# Interface mutations in a nanobody designed against UPF0102 protein COW52_04010

Target, the bacterial UPF0102 protein COW52_04010: MHNLILGKIGERKAIRYLRKHGYVILTTNYRTPLGEIDIIAREENTLVFIEVKTRSNDGYGLPQEAVDRRKQHRLIRMAHAFLNDRGDQGMTCRFDVVAVLIGAAGRTREIELIRDAFVESSE

Starting nanobody, numbered sequentially along the chain: QVQLQESGGGLVQAGGSLRLSCAAAGRTSSISIMGWFRQAPGKEREFVGTMLWRYGDAYYADSVKGRFIISRDNAKNTVYLQMNSLKPEDTAVYYCAAKRKISYATRDADYWGQGTQVTVSS

Modelled complex:
Amino acid sequence: MHNLILGKIGERKAIRYLRKHGYVILTTNYRTPLGEIDIIAREENTLVFIEVKTRSNDGYGLPQEAVDRRKQHRLIRMAHAFLNDRGDQGMTCRFDVVAVLIGAAGRTREIELIRDAFVESSE
Amino acid sequence: QVQLQESGGGLVQAGGSLRLSCAAAGRTSSISIMGWFRQAPGKEREFVGTMLWRYGDAYYADSVKGRFIISRDNAKNTVYLQMNSLKPEDTAVYYCAAKRKISYATRDADYWGQGTQVTVSS
């Protein structure tokens, strides 16, 4: 399965899963000069910035959910831009990961939602 | 655990400039965002601008875009607000603020300075 197609399938499945679990999707593929945030959503009064990780693998488990430090820093900077564009008031923020394992014929084998996958740090 | 101290306020004529400073002390490694707010007599505290402490990305309220510039000196743990083309409506007490997280970009902060008065005469 081509990476672009796999990524779109994984994102679509992640959106569906998030809605089922009480998230309100605000935007997808939010682009900045620094890169792209896959999904921006709200869970109650929390603004959630979400990275989707997708793997197509019949013999292996979910993709690693960790977001490397360089990507974490870009996500923090992009989140700051988004918050200032909205003029957001009083919402807390969180960074989540949705890991999606896709099987034969594009069927979902497994989805895992990792809430609060990393936090802002000066280190 | 973080102390903020503003300086640089004063009286200036319309069209003039001032530079405010905000020195941070204490556990400054916990800071994610530095920001500036202002409050005129009888009004609500108003967002002026923010800067990501580590990266320097800055954002401004529409009322000050193009006139105000936030900068930093990480060696001194200090953020600055350069205020140009000042107008009488910029008269306010200016507050430095700091956040440990990027939430609350416009209204709230974890730490506040005591404020410095800026008065712009016509």

Structures and outcomes here are computed rather than measured, with each mutation's effect judged from how a prediction model scores the interface.

## 1. Y55F + D57W + K101H

The starting nanobody is the first working design, the one a mutant is made from and compared with. It has no reliable placement on the target, so its residues have no known partners. This mutant removes a hydroxyl and an acid from CDR2 and replaces a CDR3 lysine with histidine.

It is inferior by the score and is dropped. Its placement is also uncertain, so contacts offer no explanation.

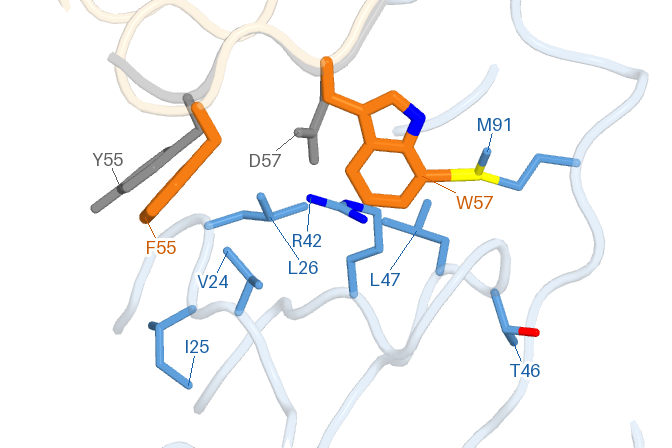
Binder mutations D57W and Y55F near target L26, R42 and M91, with the old binder laid onto the new pose, old side chains gray, new ones orange and target residues blue. In every panel, a dashed line is a polar contact in that particular model; the text counts only contacts that most of the models share.

## 2. S103T + Y104L + T106S

These mutations fall in the nanobody's CDR3, still without defined contacts. Position 103 gains a methyl group, 106 loses one, and 104 turns from aromatic to aliphatic.

Predicted binding is weaker, and the start is retained. No dependable interface emerges to show which mutation matters.

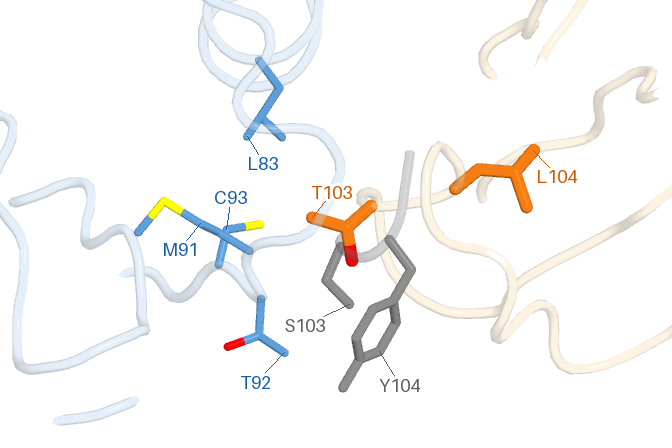
Y104L and S103T near target L83, M91, T92 and C93, with the old binder laid onto the new pose.

## 3. S29A + R54H + D57L

The nanobody gives up a hydroxyl in CDR1 and two opposite charges in CDR2, none with an established partner.

The score rates the mutant inferior, and it is set aside. The more hydrophobic loops still find no convincing site.

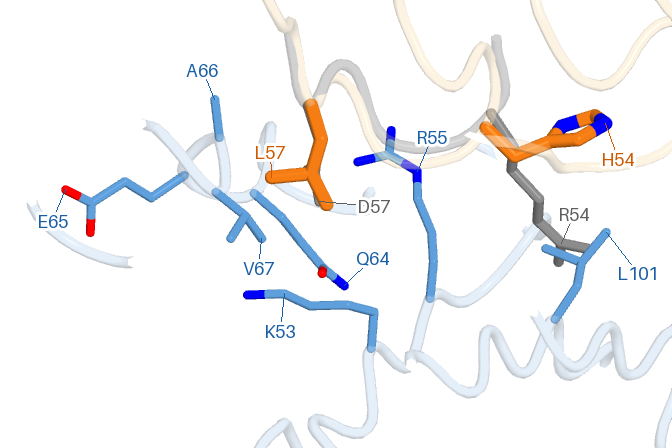
D57L and R54H near target K53, R55, Q64 and E65, with the old binder laid onto the new pose.

## 4. L52Y + A105V

Two nanobody side chains of unknown role grow larger: a CDR2 leucine becomes tyrosine, and a CDR3 alanine becomes valine.

The result is weaker predicted binding, so the start stays. The mutant's orientation is too doubtful to say what either residue touches.

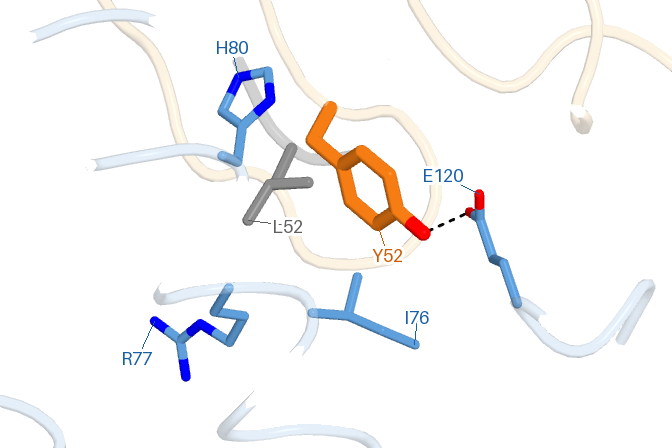
L52Y with target I76, R77, H80 and E120.

## 5. L52Y + T106R

The same tyrosine is now paired with a long, positive side chain in CDR3. The binder's original L52 and T106 have no assignable contacts.

This pairing is also inferior by the score and is discarded. Without a settled complex, the two effects cannot be separated.

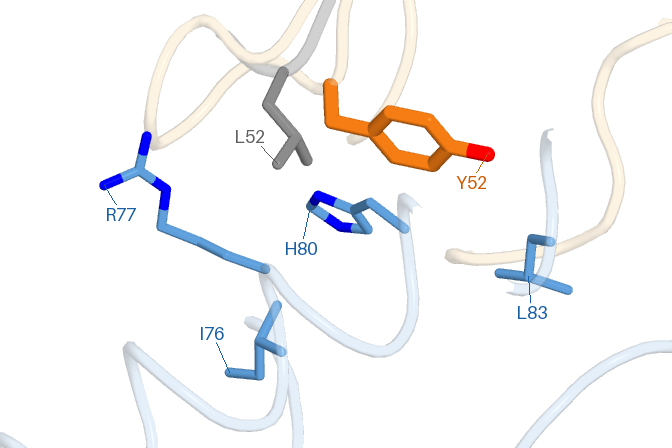
L52Y with target I76, R77, H80 and L83.

## 6. S32Y + K101V + R107S

The nanobody's CDR1 gains an aromatic ring, while CDR3 loses two positive charges. What the old residues touch is unknown.

Predicted binding weakens, leaving the working design unchanged. The model again cannot place the binder with confidence.

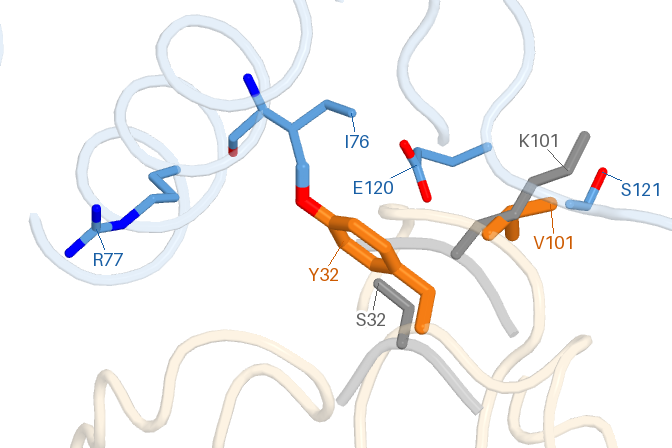
S32Y and K101V with target I76, R77, E120 and S121.

## 7. I102K + T106Y

In the binder's CDR3, a hydrophobic residue becomes charged and a small polar one becomes aromatic. Neither has a known partner beforehand.

By the score, the mutant is inferior, and it goes no further. It yields no trustworthy contacts to explain why.

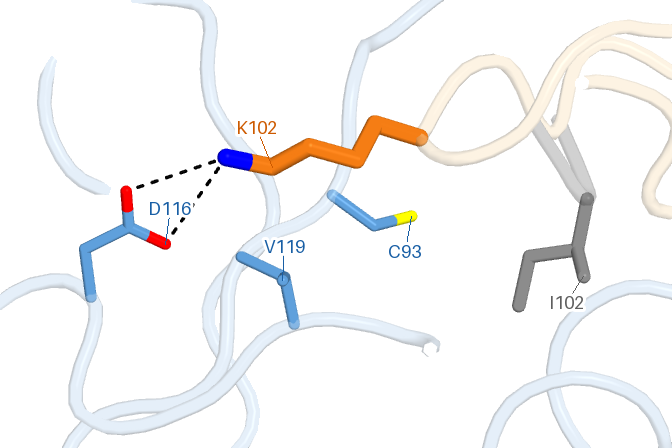
I102K near target C93, D116 and V119, with the old binder laid onto the new pose.

## 8. I33A + Y59F

Both mutations trim the nanobody at positions without defined contacts, shortening an isoleucine in CDR1 and removing a hydroxyl in CDR2.

The trimmed binder shows weaker predicted binding and is not kept. Its position on the target remains unresolved.

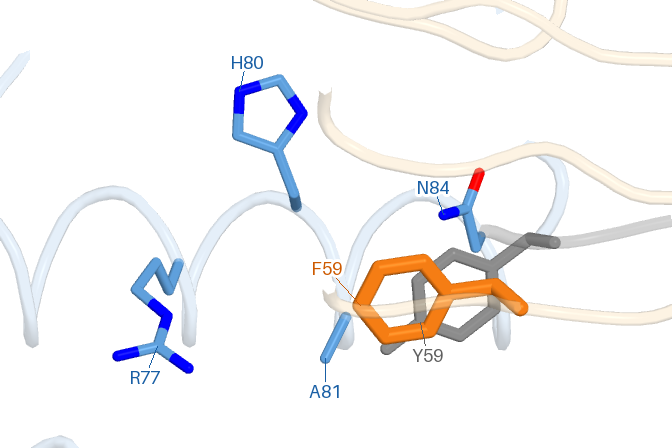
Y59F with target R77, H80, A81 and N84.

## 9. S30R + L52H + A105V

One mutation falls in each CDR, adding a positive charge, a polar ring and a branched hydrophobic group. The three old residues have no identified partners.

The mutant is superior by the score and becomes the working design. An interface can now be described: binder H52 hydrogen-bonds to target E120, while binder R30 and V105 graze target S122 and D88, respectively. Histidine can donate a hydrogen bond to a carboxylate, which leucine cannot, and this may help orient the nanobody. None of the three mutations is tested alone, however, so the credit belongs to the set.

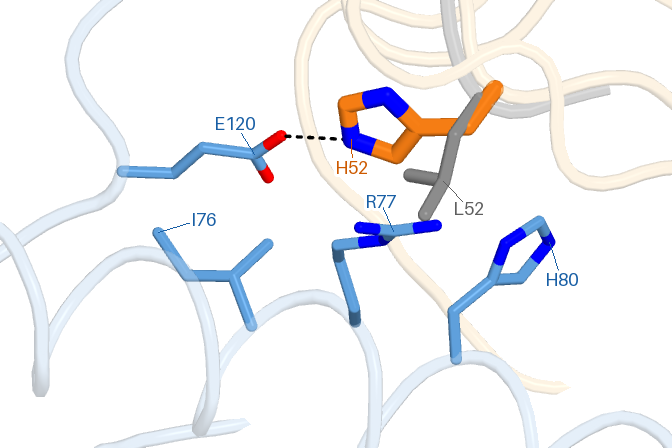
L52H with target I76, R77, H80 and E120.

## 10. M51T + D57Q + Y104T

In the new working design, binder M51 brushes target H80, and binder D57 forms a salt bridge with target R77. In CDR3, Y104 rests against target L83 and G87.

Predicted binding is far weaker, and mutant 9 stays. The binder no longer has a reliable placement. Glutamine cannot supply aspartate's charge, and threonine covers much less surface than tyrosine, so either loss could contribute.

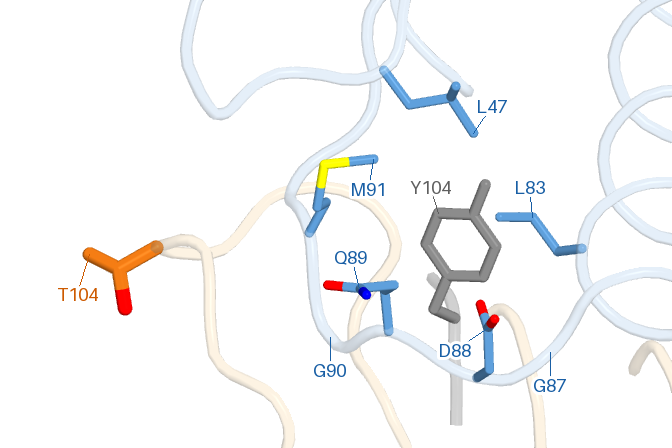
Y104T near target L83, G87 and D88, with the mutant laid onto the earlier design's pose.

## 11. I33S + V105A

The nanobody's I33 lies against target H80, and its V105 makes slight contact with target D88. Both are shortened, the latter back to its starting alanine.

The mutant proves inferior by the score and is rejected. Its docking becomes uncertain. Reduced hydrophobic cover over target H80 is a plausible cause, though the reversion may share the blame.

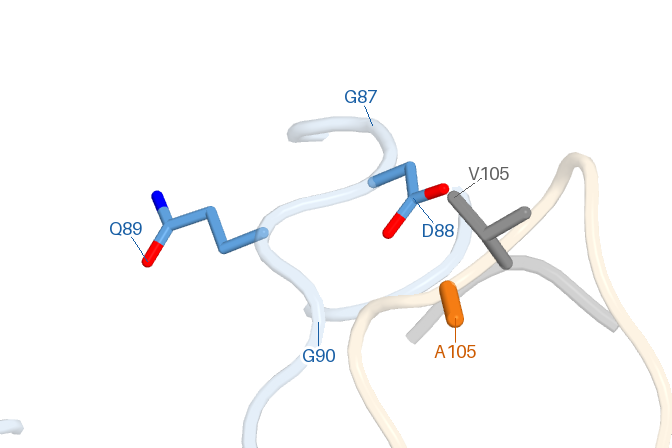
V105A with target G87, D88, Q89 and G90.

## 12. I33V + T50R

Binder I33, which contacts target H80, loses one carbon. Binder T50, only lightly touching target H80 and N84, becomes arginine.

The score marks this mutant as far inferior, so mutant 9 remains. No credible complex survives. Arginine may be too bulky for the space beside the target helix, but the shorter side chain at 33 could also loosen the fit.

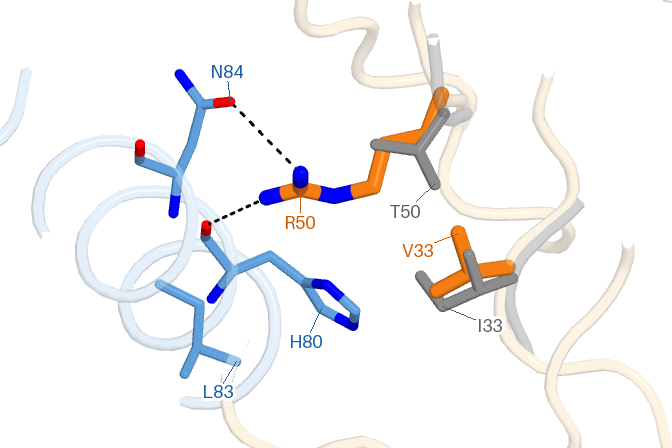
T50R and I33V with target H80, L83 and N84.

## 13. I33E + Y55T

An acid replaces binder I33 beside target H80. Threonine replaces binder Y55, which hydrogen-bonds to target H73 and lies along H73, I76 and R77.

Predicted binding becomes much weaker, and neither mutation is kept. The model loses confidence in the arrangement. A charge at a hydrophobic contact is probably costly, and threonine is unlikely to span the helix as tyrosine does.

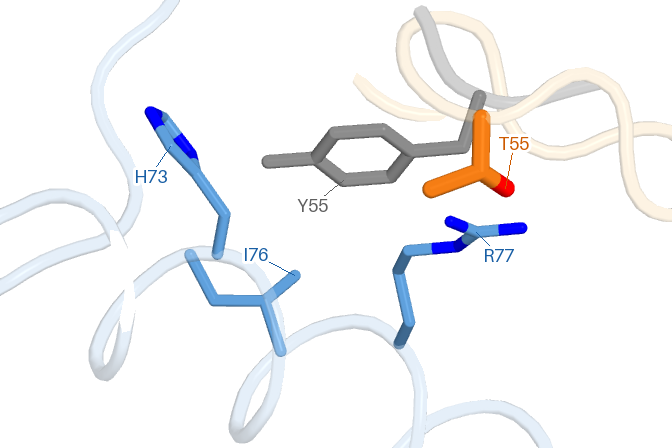
Y55T near target H73, I76 and R77, with the mutant laid onto the earlier design's pose.

## 14. S32L + H52Y

Binder S32 in CDR1 and H52 in CDR2 both hydrogen-bond to target E120. Each is exchanged for a larger, less polar residue.

Predicted binding is stronger, and this mutant becomes the working design. Binder L32 now leans on target E120, while Y52 hydrogen-bonds to target H73 and covers I76 and R77. Binder Y55 gives up its own bond to H73 and its contact with I76. Elsewhere, binder T50 settles against target H80, and binder R54 meets target H73 and hydrogen-bonds to the backbone of S122.

Broader packing seems to outweigh the two lost bonds to E120. Tyrosine at 52 also appears in the inferior mutants 4 and 5, so any benefit probably depends on the accompanying residues.

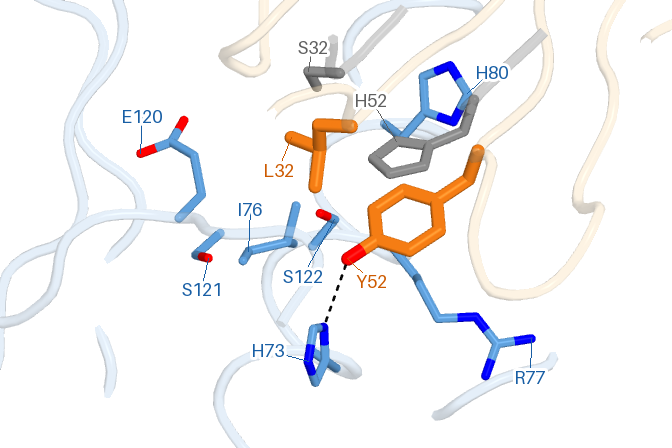
H52Y and S32L with target H73, I76, R77, H80, E120 and S122.

## 15. R54T + D57T + R107L

Three charged binder residues become neutral. R54 contacts target H73 and the S122 backbone, and D57 pairs with target R77. R107 forms a salt bridge with target D88 and a hydrogen bond to the M91 backbone.

The mutant is far inferior by the score, and mutant 14 is retained. No clear binding mode remains. Removing two salt bridges at once is a likely reason, although the individual costs are unknown.

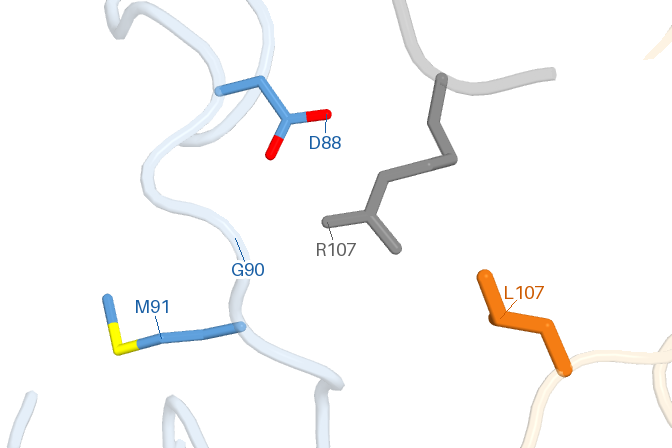
R107L near target D88, G90 and M91, with the mutant laid onto the earlier design's pose.

## 16. L32G + Y59W

Binder L32, which contacts target E120, loses its side chain. Binder Y59, seated against target H80, A81 and N84, receives a larger ring system.

Much weaker predicted binding follows, and the working design stands. The placement is again unreliable. Glycine removes packing and may make CDR1 more flexible, while tryptophan may fit the helix surface poorly.

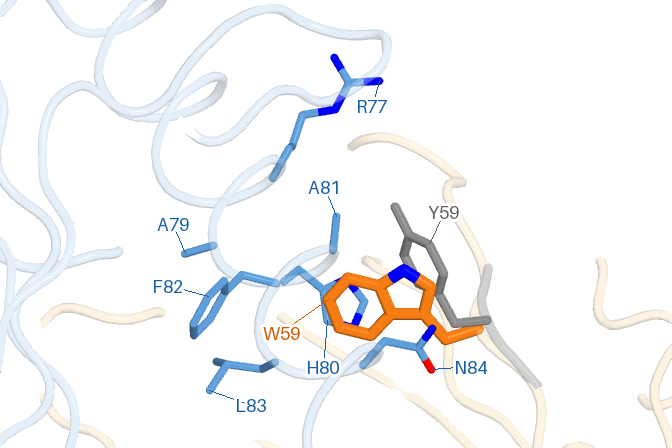
Y59W near target H80, A81 and N84, with the mutant laid onto the earlier design's pose.

## 17. K101H + T106R

Both mutations lie in the binder's CDR3, where K101 rests against target E120 and T106 only skims target D88.

The score finds this mutant superior, making it the working design. Binder H101 keeps just a light touch on target E120, but R106 lies against target N84 and hydrogen-bonds to it. The loop's other contacts shift too. Binder S103 bonds to the target's C93 backbone, and Y104 leaves target L83 and G87 to contact G90 and bond to its backbone. Binder I102 loses contact with target I76.

Arginine's reach and the new backbone bonds plausibly secure CDR3. These mutations appear separately in the inferior mutants 1 and 5, so their value likely depends on context.

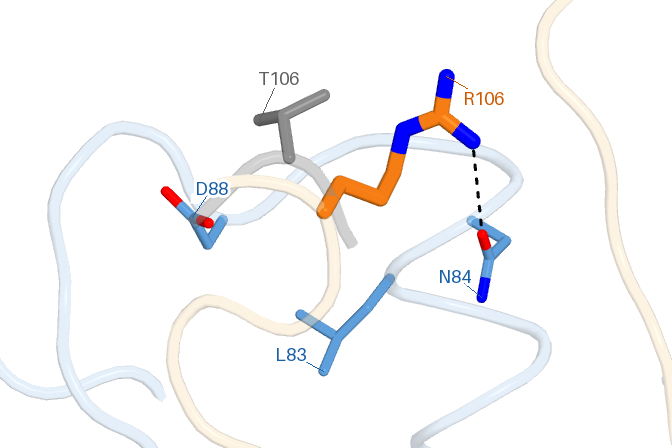
T106R with target L83, N84 and D88.

## 18. H101K + S103T + R106T

Binder H101, at the edge of target E120, and R106, bonded to target N84, revert to their starting residues. Binder S103, which touches target T92 and bonds to the C93 backbone, gains a methyl group.

Predicted binding is far weaker, and mutant 17 stays. Binder K101 regains its contact with target E120, but T103 only grazes target L83 and C93, without the backbone bond. Binder T106 and Y104 now meet target Q89. Binder T50, I102 and Y104 lose their packing against target H80, C93 and T92, respectively.

CDR3 appears to slip from its seat. The reversions undo the previous gain, and threonine's branch at 103 may add a further penalty.

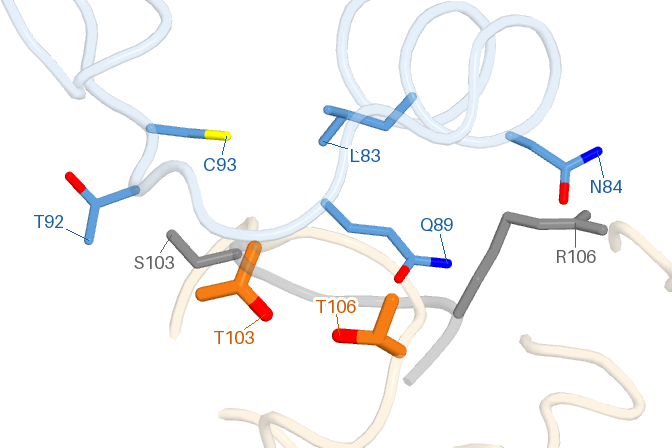
S103T and R106T with target L83, N84, Q89, T92 and C93.

## What the predictions favor at this target

The best design is mutant 17, which carries S30R + S32L + L52Y + K101H + A105V + T106R relative to the start. It is far superior to the start by the score, although its interface is predicted with only moderate confidence.

Final nanobody: QVQLQESGGGLVQAGGSLRLSCAAAGRTSRILIMGWFRQAPGKEREFVGTMYWRYGDAYYADSVKGRFIISRDNAKNTVYLQMNSLKPEDTAVYYCAAKRHISYVRRDADYWGQGTQVTVSS

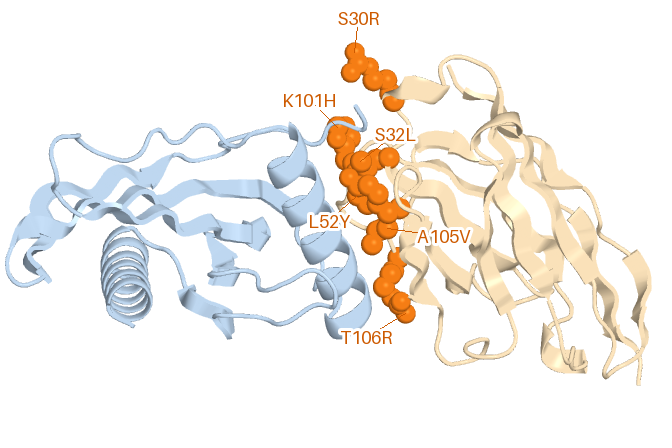
The whole final complex, with the target pale blue, the binder pale orange and side chains that differ from the start as orange spheres.

The predictions favor broad coverage of the target's helical surface from H73 to N84. Binder tyrosines at 52, 55 and 59 lie along it, with Y52 bonded to target H73. Target H80 is the hub, met by binder I33, T50, Y59, I102 and V105, which suggests a need for closely fitting, largely hydrophobic side chains.

Around this core, the models favor complementary charges and hydrogen bonds. An acid at binder 57 pairs with target R77, while arginines at 107 and 106 engage target D88 and N84. A small serine at 103 bonds to the target's C93 backbone, and a tyrosine at 104 covers the adjoining target loop around G90. At the target's C-terminal tail, binder L32 and I102 supply packing, while R54 and the backbones of S29 and I102 supply hydrogen bonds.

The predictions disfavor neutralizing binder 57 or 107, shrinking or charging 33, adding bulk at 50, 59 or 103, and stripping the large side chains from 32, 54, 55 or 104. Each warning comes from mutations made in combination, so the overall pattern is better supported than any single substitution.